# Nanobody substitutions at the surface of a bacterial DNA repair protein

The target was a bacterial DNA repair protein: MNVMSYQGYAARIEYSEEDGLFVGHIAGIKDVVGFHGESVQELRAAFEEAVVDYLDTCAKLGRAPQKPYSGKLSLRLAPALHATVAAKAELAHKSINQWVSDVLDREVHA

The starting nanobody, numbered sequentially rather than by an antibody scheme, was: QVQLVESGGALVQPGGSLRLSCAASGFTVSDYRMRWYRQAPGKEREWVAGIYGRFASTSYEDSVKGRFTISRDDARNTVYLQMNSLKPEDTAVYYCAAATKGLGPDGRPITYWGQGTQVTVSS

In silico complex, binder last:
């Protein structure tokens, strides 16, 4: 798995050839929290500190930290696709939610 | 006013040791990403080591790992680079740099540089 994570937050990472360093942001929140590193080791530590700093700042300001992702997802599907998903879930002895979750898990780990 | 002043550069024989200091003023070293870089004549500046944040996390370029140690004295607002087992390849001007933890409007950290200190390793 290539996702850098810490305390329920994930990092969105890119390498800047122009700057010769890694640049990252905390993923899945509206606040812009960036960090950077010259090496993978520095970048991971910068990410972890950025998460801690974000949480500390929220506490000092009396604000609830934004959740990176709730785990809830709403989809609008074509009716025919919805029916096929429902049929496949039933054949697999799974709820639609569980079947879709398993498919998504397999797809993101491929 | 942000200032970084390096010191400790000298001429030393191969196998020797030096300790570089980077005295900072106008900011607190633990609030920044503190790094050492070096630049040999005719070469691009290269990152050597970094120490940063409240956790004082450290990292090193592979060629200096095990020989160089970066450290931070928060009471003196100073960063050090202890260089052991020095080699002629370590000859360079060494720069202390302080980078903001976050990114500026252009998506890049804001970095302040010292003037550099010369390290020469020769027999």
């Amino acid at each position: 798995m290539n996702v850098m994570s810490y305390q329920g937050y994930a990092a969105r990472i890119e390498y800047s050839e122009e700057d010769g360093l890694f640049v990252g942001h905390i993923a899945g929140i509206k606040d812009v929290v960036g960090f950077h590193g010259e090496s993978v080791q520095e970048l991971r530590a910068a990410f972890e500190e950025a998460v801690v700093d974000y949480l500390d700042t929220c506490a000092k300001l009396g604000r609830a930290p934004q959740k990176p992702y709730s785990g809830k997802l709403s989809l609008r599907l074509a009716p025919a696709l919805h029916a096929t998903v429902a049929a496949k879930a039933e054949l697999a002895h799974k709820s639609i939610n569980q079947w879709v979750s398993d498919v998504l898990d397999r797809e993101v780990h491929a | 006013q942000v200032q970084l002043v390096e010191s400790g550069g000298a001429l030393v024989q191969p196998g020797g040791s030096l300790r570089l200091s980077c005295a900072a003023s106008g900011f607190t070293v633990s609030d920044y990403r503190m790094r050492w870089y070096r630049q040999a004549p005719g070469k691009e500046r290269e990152w050597v080591a970094g120490i940063y944040g409240r956790f004082a996390s450290t990292s090193y370029e592979d060629s200096v790992k095990g020989r160089f140690t970066i450290s931070r004295d928060d009471a003196r607002n100073t960063v050090y680079l202890q260089m052991n087992s020095l080699k002629p390849e370590d000859t360079a001007v060494y720069y202390c740099a302080a980078a903001t933890k976050g990114l500026g409007p252009d998506g890049r950290p804001i970095t302040y540089w010292g003037q550099g200190t010369q390290v020469t390793v020769s027999s």

All structures and outcomes here were computed predictions, and none was confirmed by experiment.

## CDR1 and the target surface around H36

What R33->F did to predicted binding was leave it about as it was. In CDR1 of the binder, R33 had rested against target H36 and A46 and formed a salt bridge with E49. Phenylalanine kept the contacts with H36 and A46 but had no charge to pair with E49, which suggested that this bridge was dispensable. The starting design remained the parent sequence.

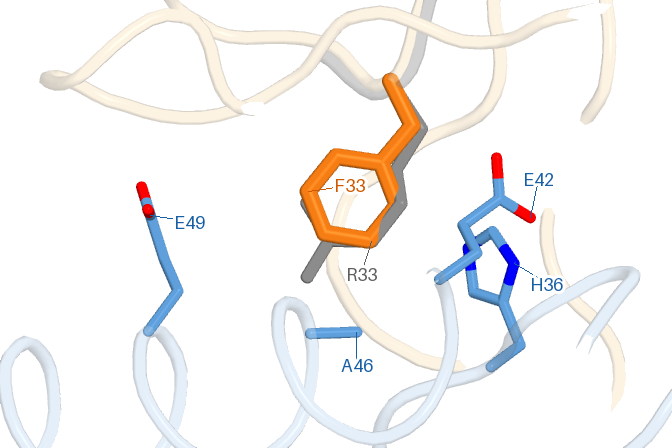
R33->F is shown with the old side chain in gray, the new one in orange, and target H36, E42, A46 and E49 in blue. Dashes in these pictures mark polar contacts in a single prediction; the discussion ignores those that don't recur across predictions.

Introducing R35->S into CDR1 lowered the predicted affinity. The arginine had hydrogen-bonded to target H36, lain along E38 and E42, and formed a salt bridge with E42. Serine is short and neutral, so it probably could not serve this acidic patch, although the mutant could not be placed reliably enough to tell. R35 was retained.

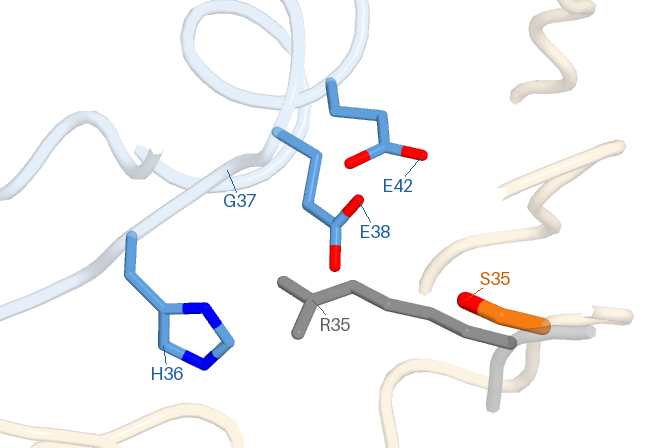
R35->S is shown with target H36, G37, E38 and E42.

## The CDR2 and CDR3 loops

With Y52->Q, the target was expected to be held more tightly. In CDR2, the tyrosine had hydrogen-bonded to the backbone of target E42 and pressed against E42 and A45, both in a helix. Glutamine kept the hydrogen bond and gave up the packing. The contacts alone did not explain the gain, but a slimmer polar side chain may have fitted more easily beside the helix. This mutant became the parent sequence.

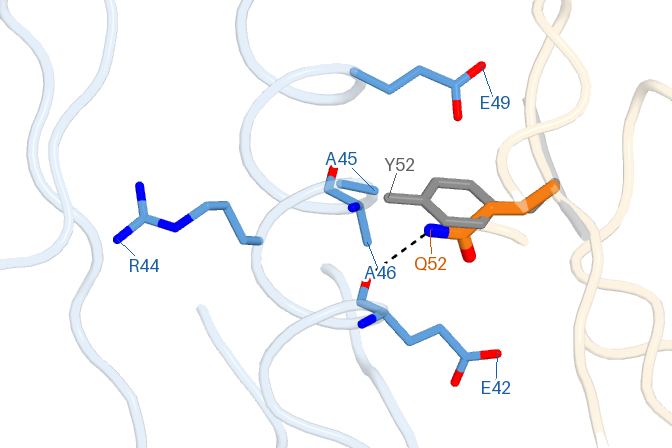
Y52->Q is shown with target E42, R44, A45, A46 and E49.

The G107->E mutant was predicted to bind worse. In CDR3, G107 had only grazed target V23, and glutamate found no lasting partner. The loop may have needed the backbone freedom of glycine, or the added negative charge may have been unwelcome on an acidic target, but the contacts established neither. Glycine stayed.

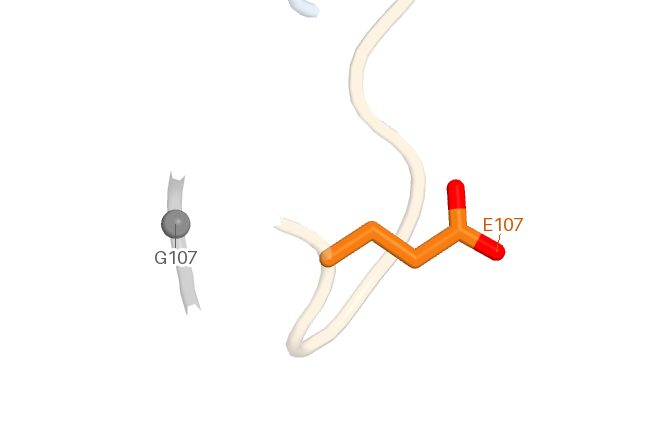
G107->E is shown with the old binder laid onto the new pose and no target residue close enough to draw.

Modelled binding after T58->A was on par with that of the parent sequence. This CDR2 position hydrogen-bonded to target Q41 through its own backbone, and alanine did so just as threonine had. A main-chain bond can survive a change of side chain, which probably accounted for the tolerance. The substitution was not carried forward.

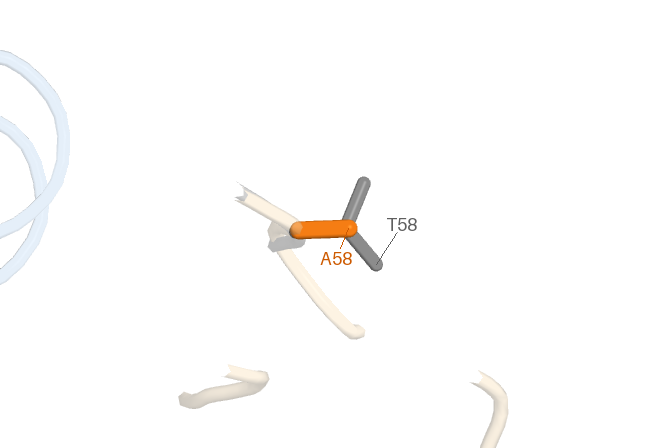
T58->A is shown with no target residue near enough to be drawn.

The predicted effect of Q52->R was to weaken binding. Arginine replaced the hydrogen bond to the backbone of target E42 with packing against E42 and A45 and a salt bridge to E49. Meanwhile, binder T58 and S59 lost their contacts with target Q41. Like tyrosine, arginine may have been too large for CDR2 to sit well on the helix, whatever its charge offered. Q52 was kept.

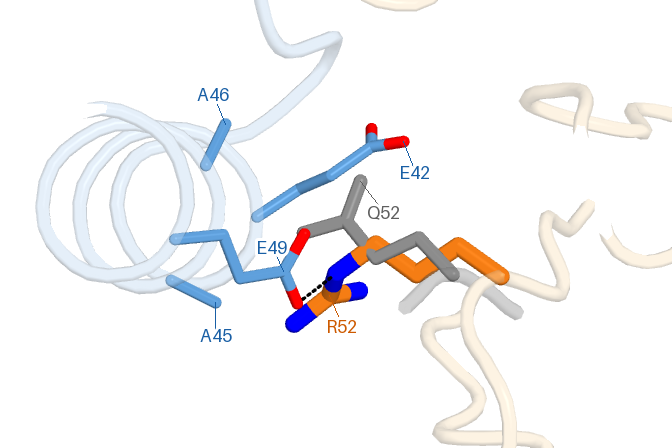
Q52->R is shown with target E42, A45, A46 and E49.

Introducing R54->E into CDR2 left the predicted affinity about the same. R54 had formed salt bridges with target D53 and D56 in the starting design, but in the current parent sequence it only brushed E49, V52 and D56. Glutamate made no stable contact, while binder W47 gained packing against target E42 and binder S59 gained a hydrogen bond to it. There may have been little to lose here, or those gains may have offset the charge reversal. The parent sequence stood.

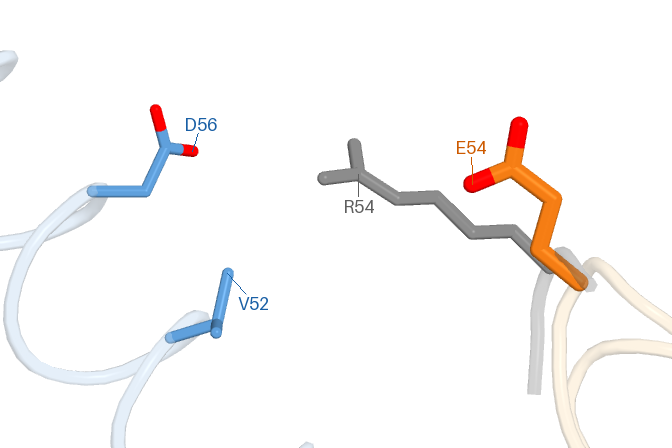
R54->E is shown with target V52 and D56.

With L103->S, the target was expected to be held far more weakly. This CDR3 leucine had lain across target V23, H25, G34 and H36, all in strands, whereas serine scarcely reached G34. Leucine can cover such a surface and shield it from water, and losing that nonpolar cover was the likely cost. L103 was retained.

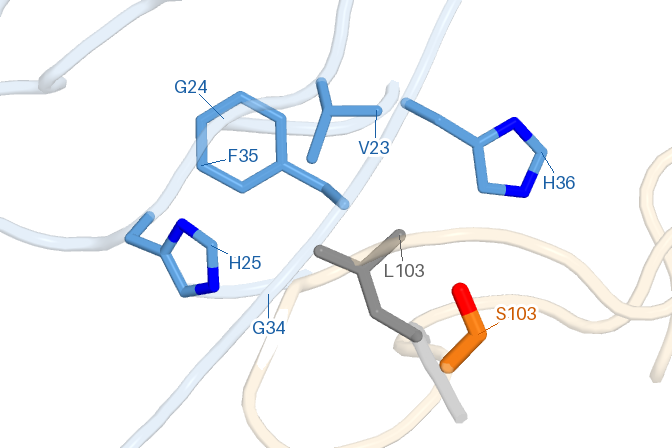
L103->S is shown with target V23, G24, H25, G34, F35 and H36.

The R108->N mutant bound far worse in the prediction. In CDR3, R108 had leaned on D19 in a target loop and formed a salt bridge with it. Asparagine still touched D19 and added a hydrogen bond to target S16, but the charge pair was gone. A neutral hydrogen bond was apparently a poor replacement, and the arginine stayed.

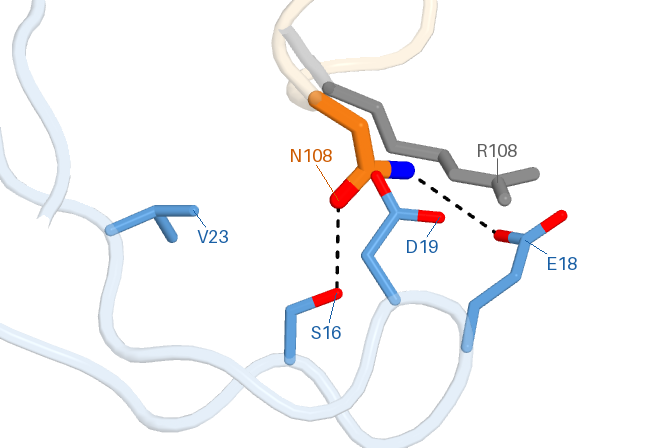
R108->N is shown with target S16, E18, D19 and V23.

## Positions facing target H36 and the helix

Predicted binding after R33->V was better than that of the parent sequence. Valine kept the contact with target H36 and gave up the salt bridge to E49. Binder R54 then paired with E49 and settled against target V52, while binder Q52 gained contact with target A45. Phenylalanine had also removed the bridge, in an earlier background, without any benefit, so the compact shape of valine may have been what let CDR2 engage the helix. The new parent sequence carried R33->V + Y52->Q.

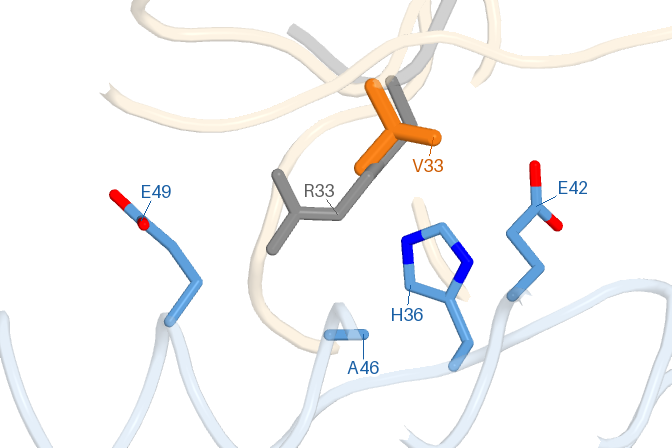
R33->V is shown with target H36, E42, A46 and E49.

What R35->Q did to modelled binding was weaken it greatly. The mutant had no dependable pose, so its contacts could not be compared with those of arginine at target H36, E38 and E42. Glutamine is longer than serine and can donate hydrogen bonds, but it cannot form a salt bridge with E42. Polarity alone therefore seemed insufficient, and R35 was kept.

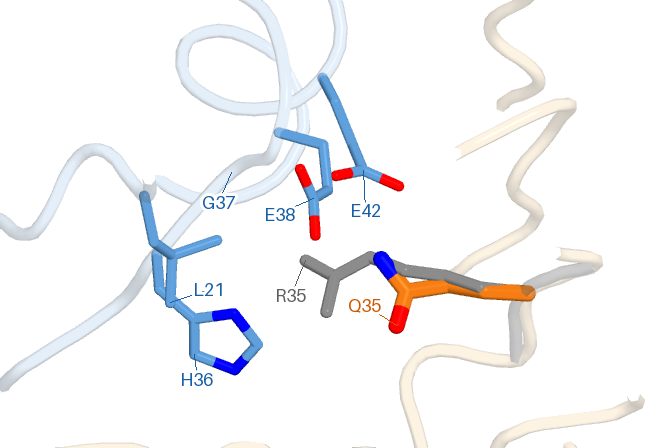
The R35->Q mutant is laid onto the earlier design's pose, with target L21, H36, G37, E38 and E42.

Introducing S59->R into CDR2 sharply lowered the predicted affinity. Serine had sat against target Q41 and E42 and hydrogen-bonded to the backbone of E42. Arginine touched the same residues but bonded to the backbone of Q41 instead. Elsewhere, binder Q52 lost target A45, and binder R54 lost its bridge to E49 and its contact with V52. The long side chain plausibly levered CDR2 away from the helix, and the substitution was dropped.

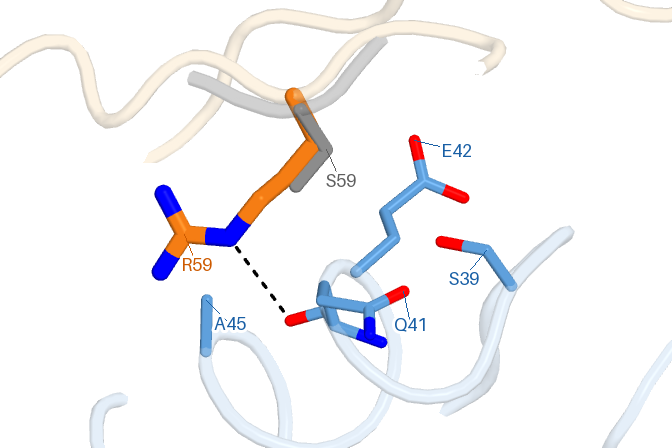
S59->R is shown with target S39, Q41, E42 and A45.

With L103->H, the target was expected to be held more weakly. Leucine had covered target V23, G34 and H36, whereas histidine kept only G34 and added a hydrogen bond to the backbone of G24. Binder R54 and P109 also lost contact with target V52 and L21, respectively. Taken with the serine mutant, this suggested that the strands favored nonpolar bulk over a polar group. Leucine remained.

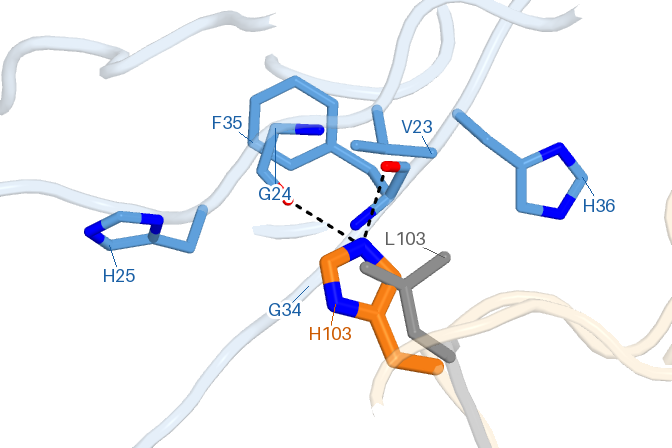
L103->H is shown with target V23, G24, H25, G34, F35 and H36.

## CDR2 and CDR1 around target E42 and A45

The S57->V mutant was predicted to bind about as well as the parent sequence. In CDR2, serine had only skimmed target A45, and valine made fuller contact with it. The added nonpolar contact was probably too small to matter, and the substitution was not adopted.

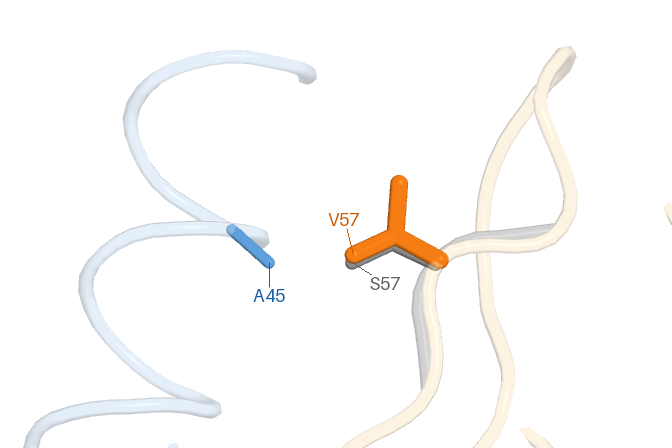
S57->V is shown with target A45.

Computed binding after G50->Y was far worse than that of the parent sequence. This CDR2 glycine had made only glancing contact with target E42. Tyrosine pressed against E42, and binder S59 gained a hydrogen bond to target Q41. However, binder W47 lost target S39, and binder Q52 lost both its bond to the E42 backbone and its contact with A45. The ring seemed to act as a wedge that displaced its neighbors, and G50 was retained.

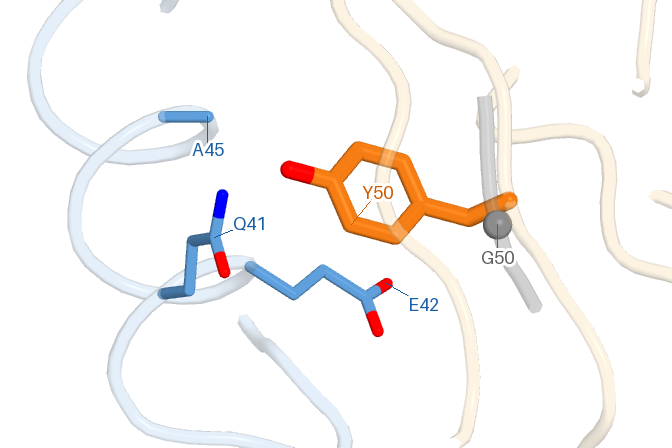
G50->Y is shown with target Q41, E42 and A45.

The predicted effect of R35->Y was to weaken binding severely. Once more the mutant could not be positioned with confidence, so no new contacts could be read. Tyrosine offered bulk and a hydroxyl group, but these apparently could not replace the hydrogen bond of arginine to target H36 together with its charge pairing to E42. The parent sequence kept R35.

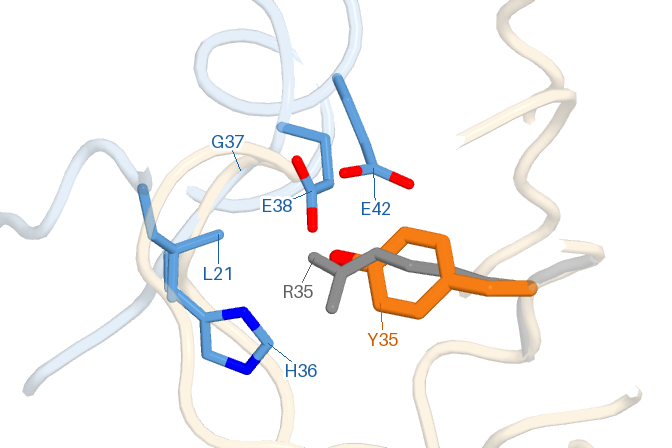
The R35->Y mutant is laid onto the earlier design's pose, with target L21, H36, G37, E38 and E42.

Introducing A56->G into CDR2 kept the predicted affinity about level. Neither residue made a persistent contact with the target. Binder R54 lost its contact with target V52, and binder T58 lost its backbone bond to target Q41, which suggested that these interactions were not essential. The parent sequence was unchanged.

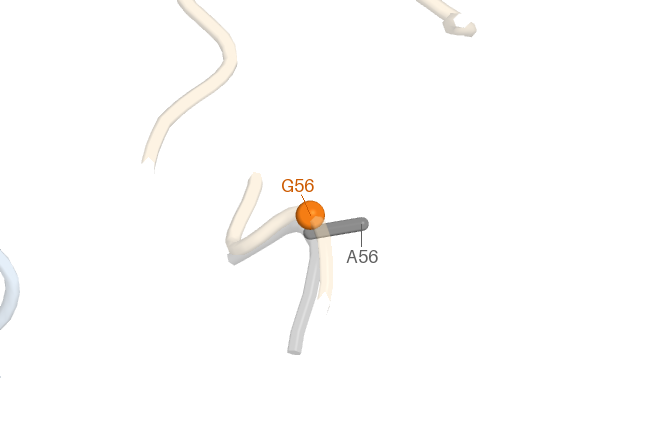
A56->G is shown with no target residue within drawing distance.

## The interface as a whole

The best design overall carried R33->V + Y52->Q. It was predicted to bind far better than the starting nanobody, with moderate confidence in the modelled interface.

Its sequence was: QVQLVESGGALVQPGGSLRLSCAASGFTVSDYVMRWYRQAPGKEREWVAGIQGRFASTSYEDSVKGRFTISRDDARNTVYLQMNSLKPEDTAVYYCAAATKGLGPDGRPITYWGQGTQVTVSS

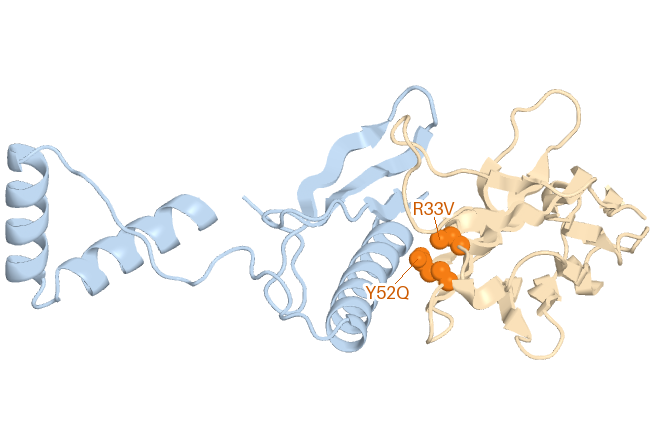
The whole final complex is shown with the target in pale blue, the binder in pale orange, and the side chains changed by R33->V + Y52->Q as orange spheres.

The predictions favored a binder that met this acidic target with well-placed positive charges, above all R35 facing target E42 and R108 facing target D19. They also favored a sizeable nonpolar side chain at binder position 103, where leucine covered target V23, G34 and H36. Binder R54 and K101 paired with acidic residues of the helix in the final model, although R54 had tolerated charge reversal in an earlier parent sequence and K101 was never varied. Also untested were framework Y37 and W47 at target E38, and CDR3 T100 and P109 at target H36.

Near the helix, the predictions preferred modest size in the binder: compact valine at 33, glycine at 50, hydrogen-bonding glutamine at 52 and small serine at 59. Positions 56, 57 and 58 tolerated the substitutions tried. The changes they disfavored were neutral replacements for R35 or R108, polar replacements for L103, glutamate at 107, and bulky side chains at 50, 52 or 59, even where those made new contacts of their own.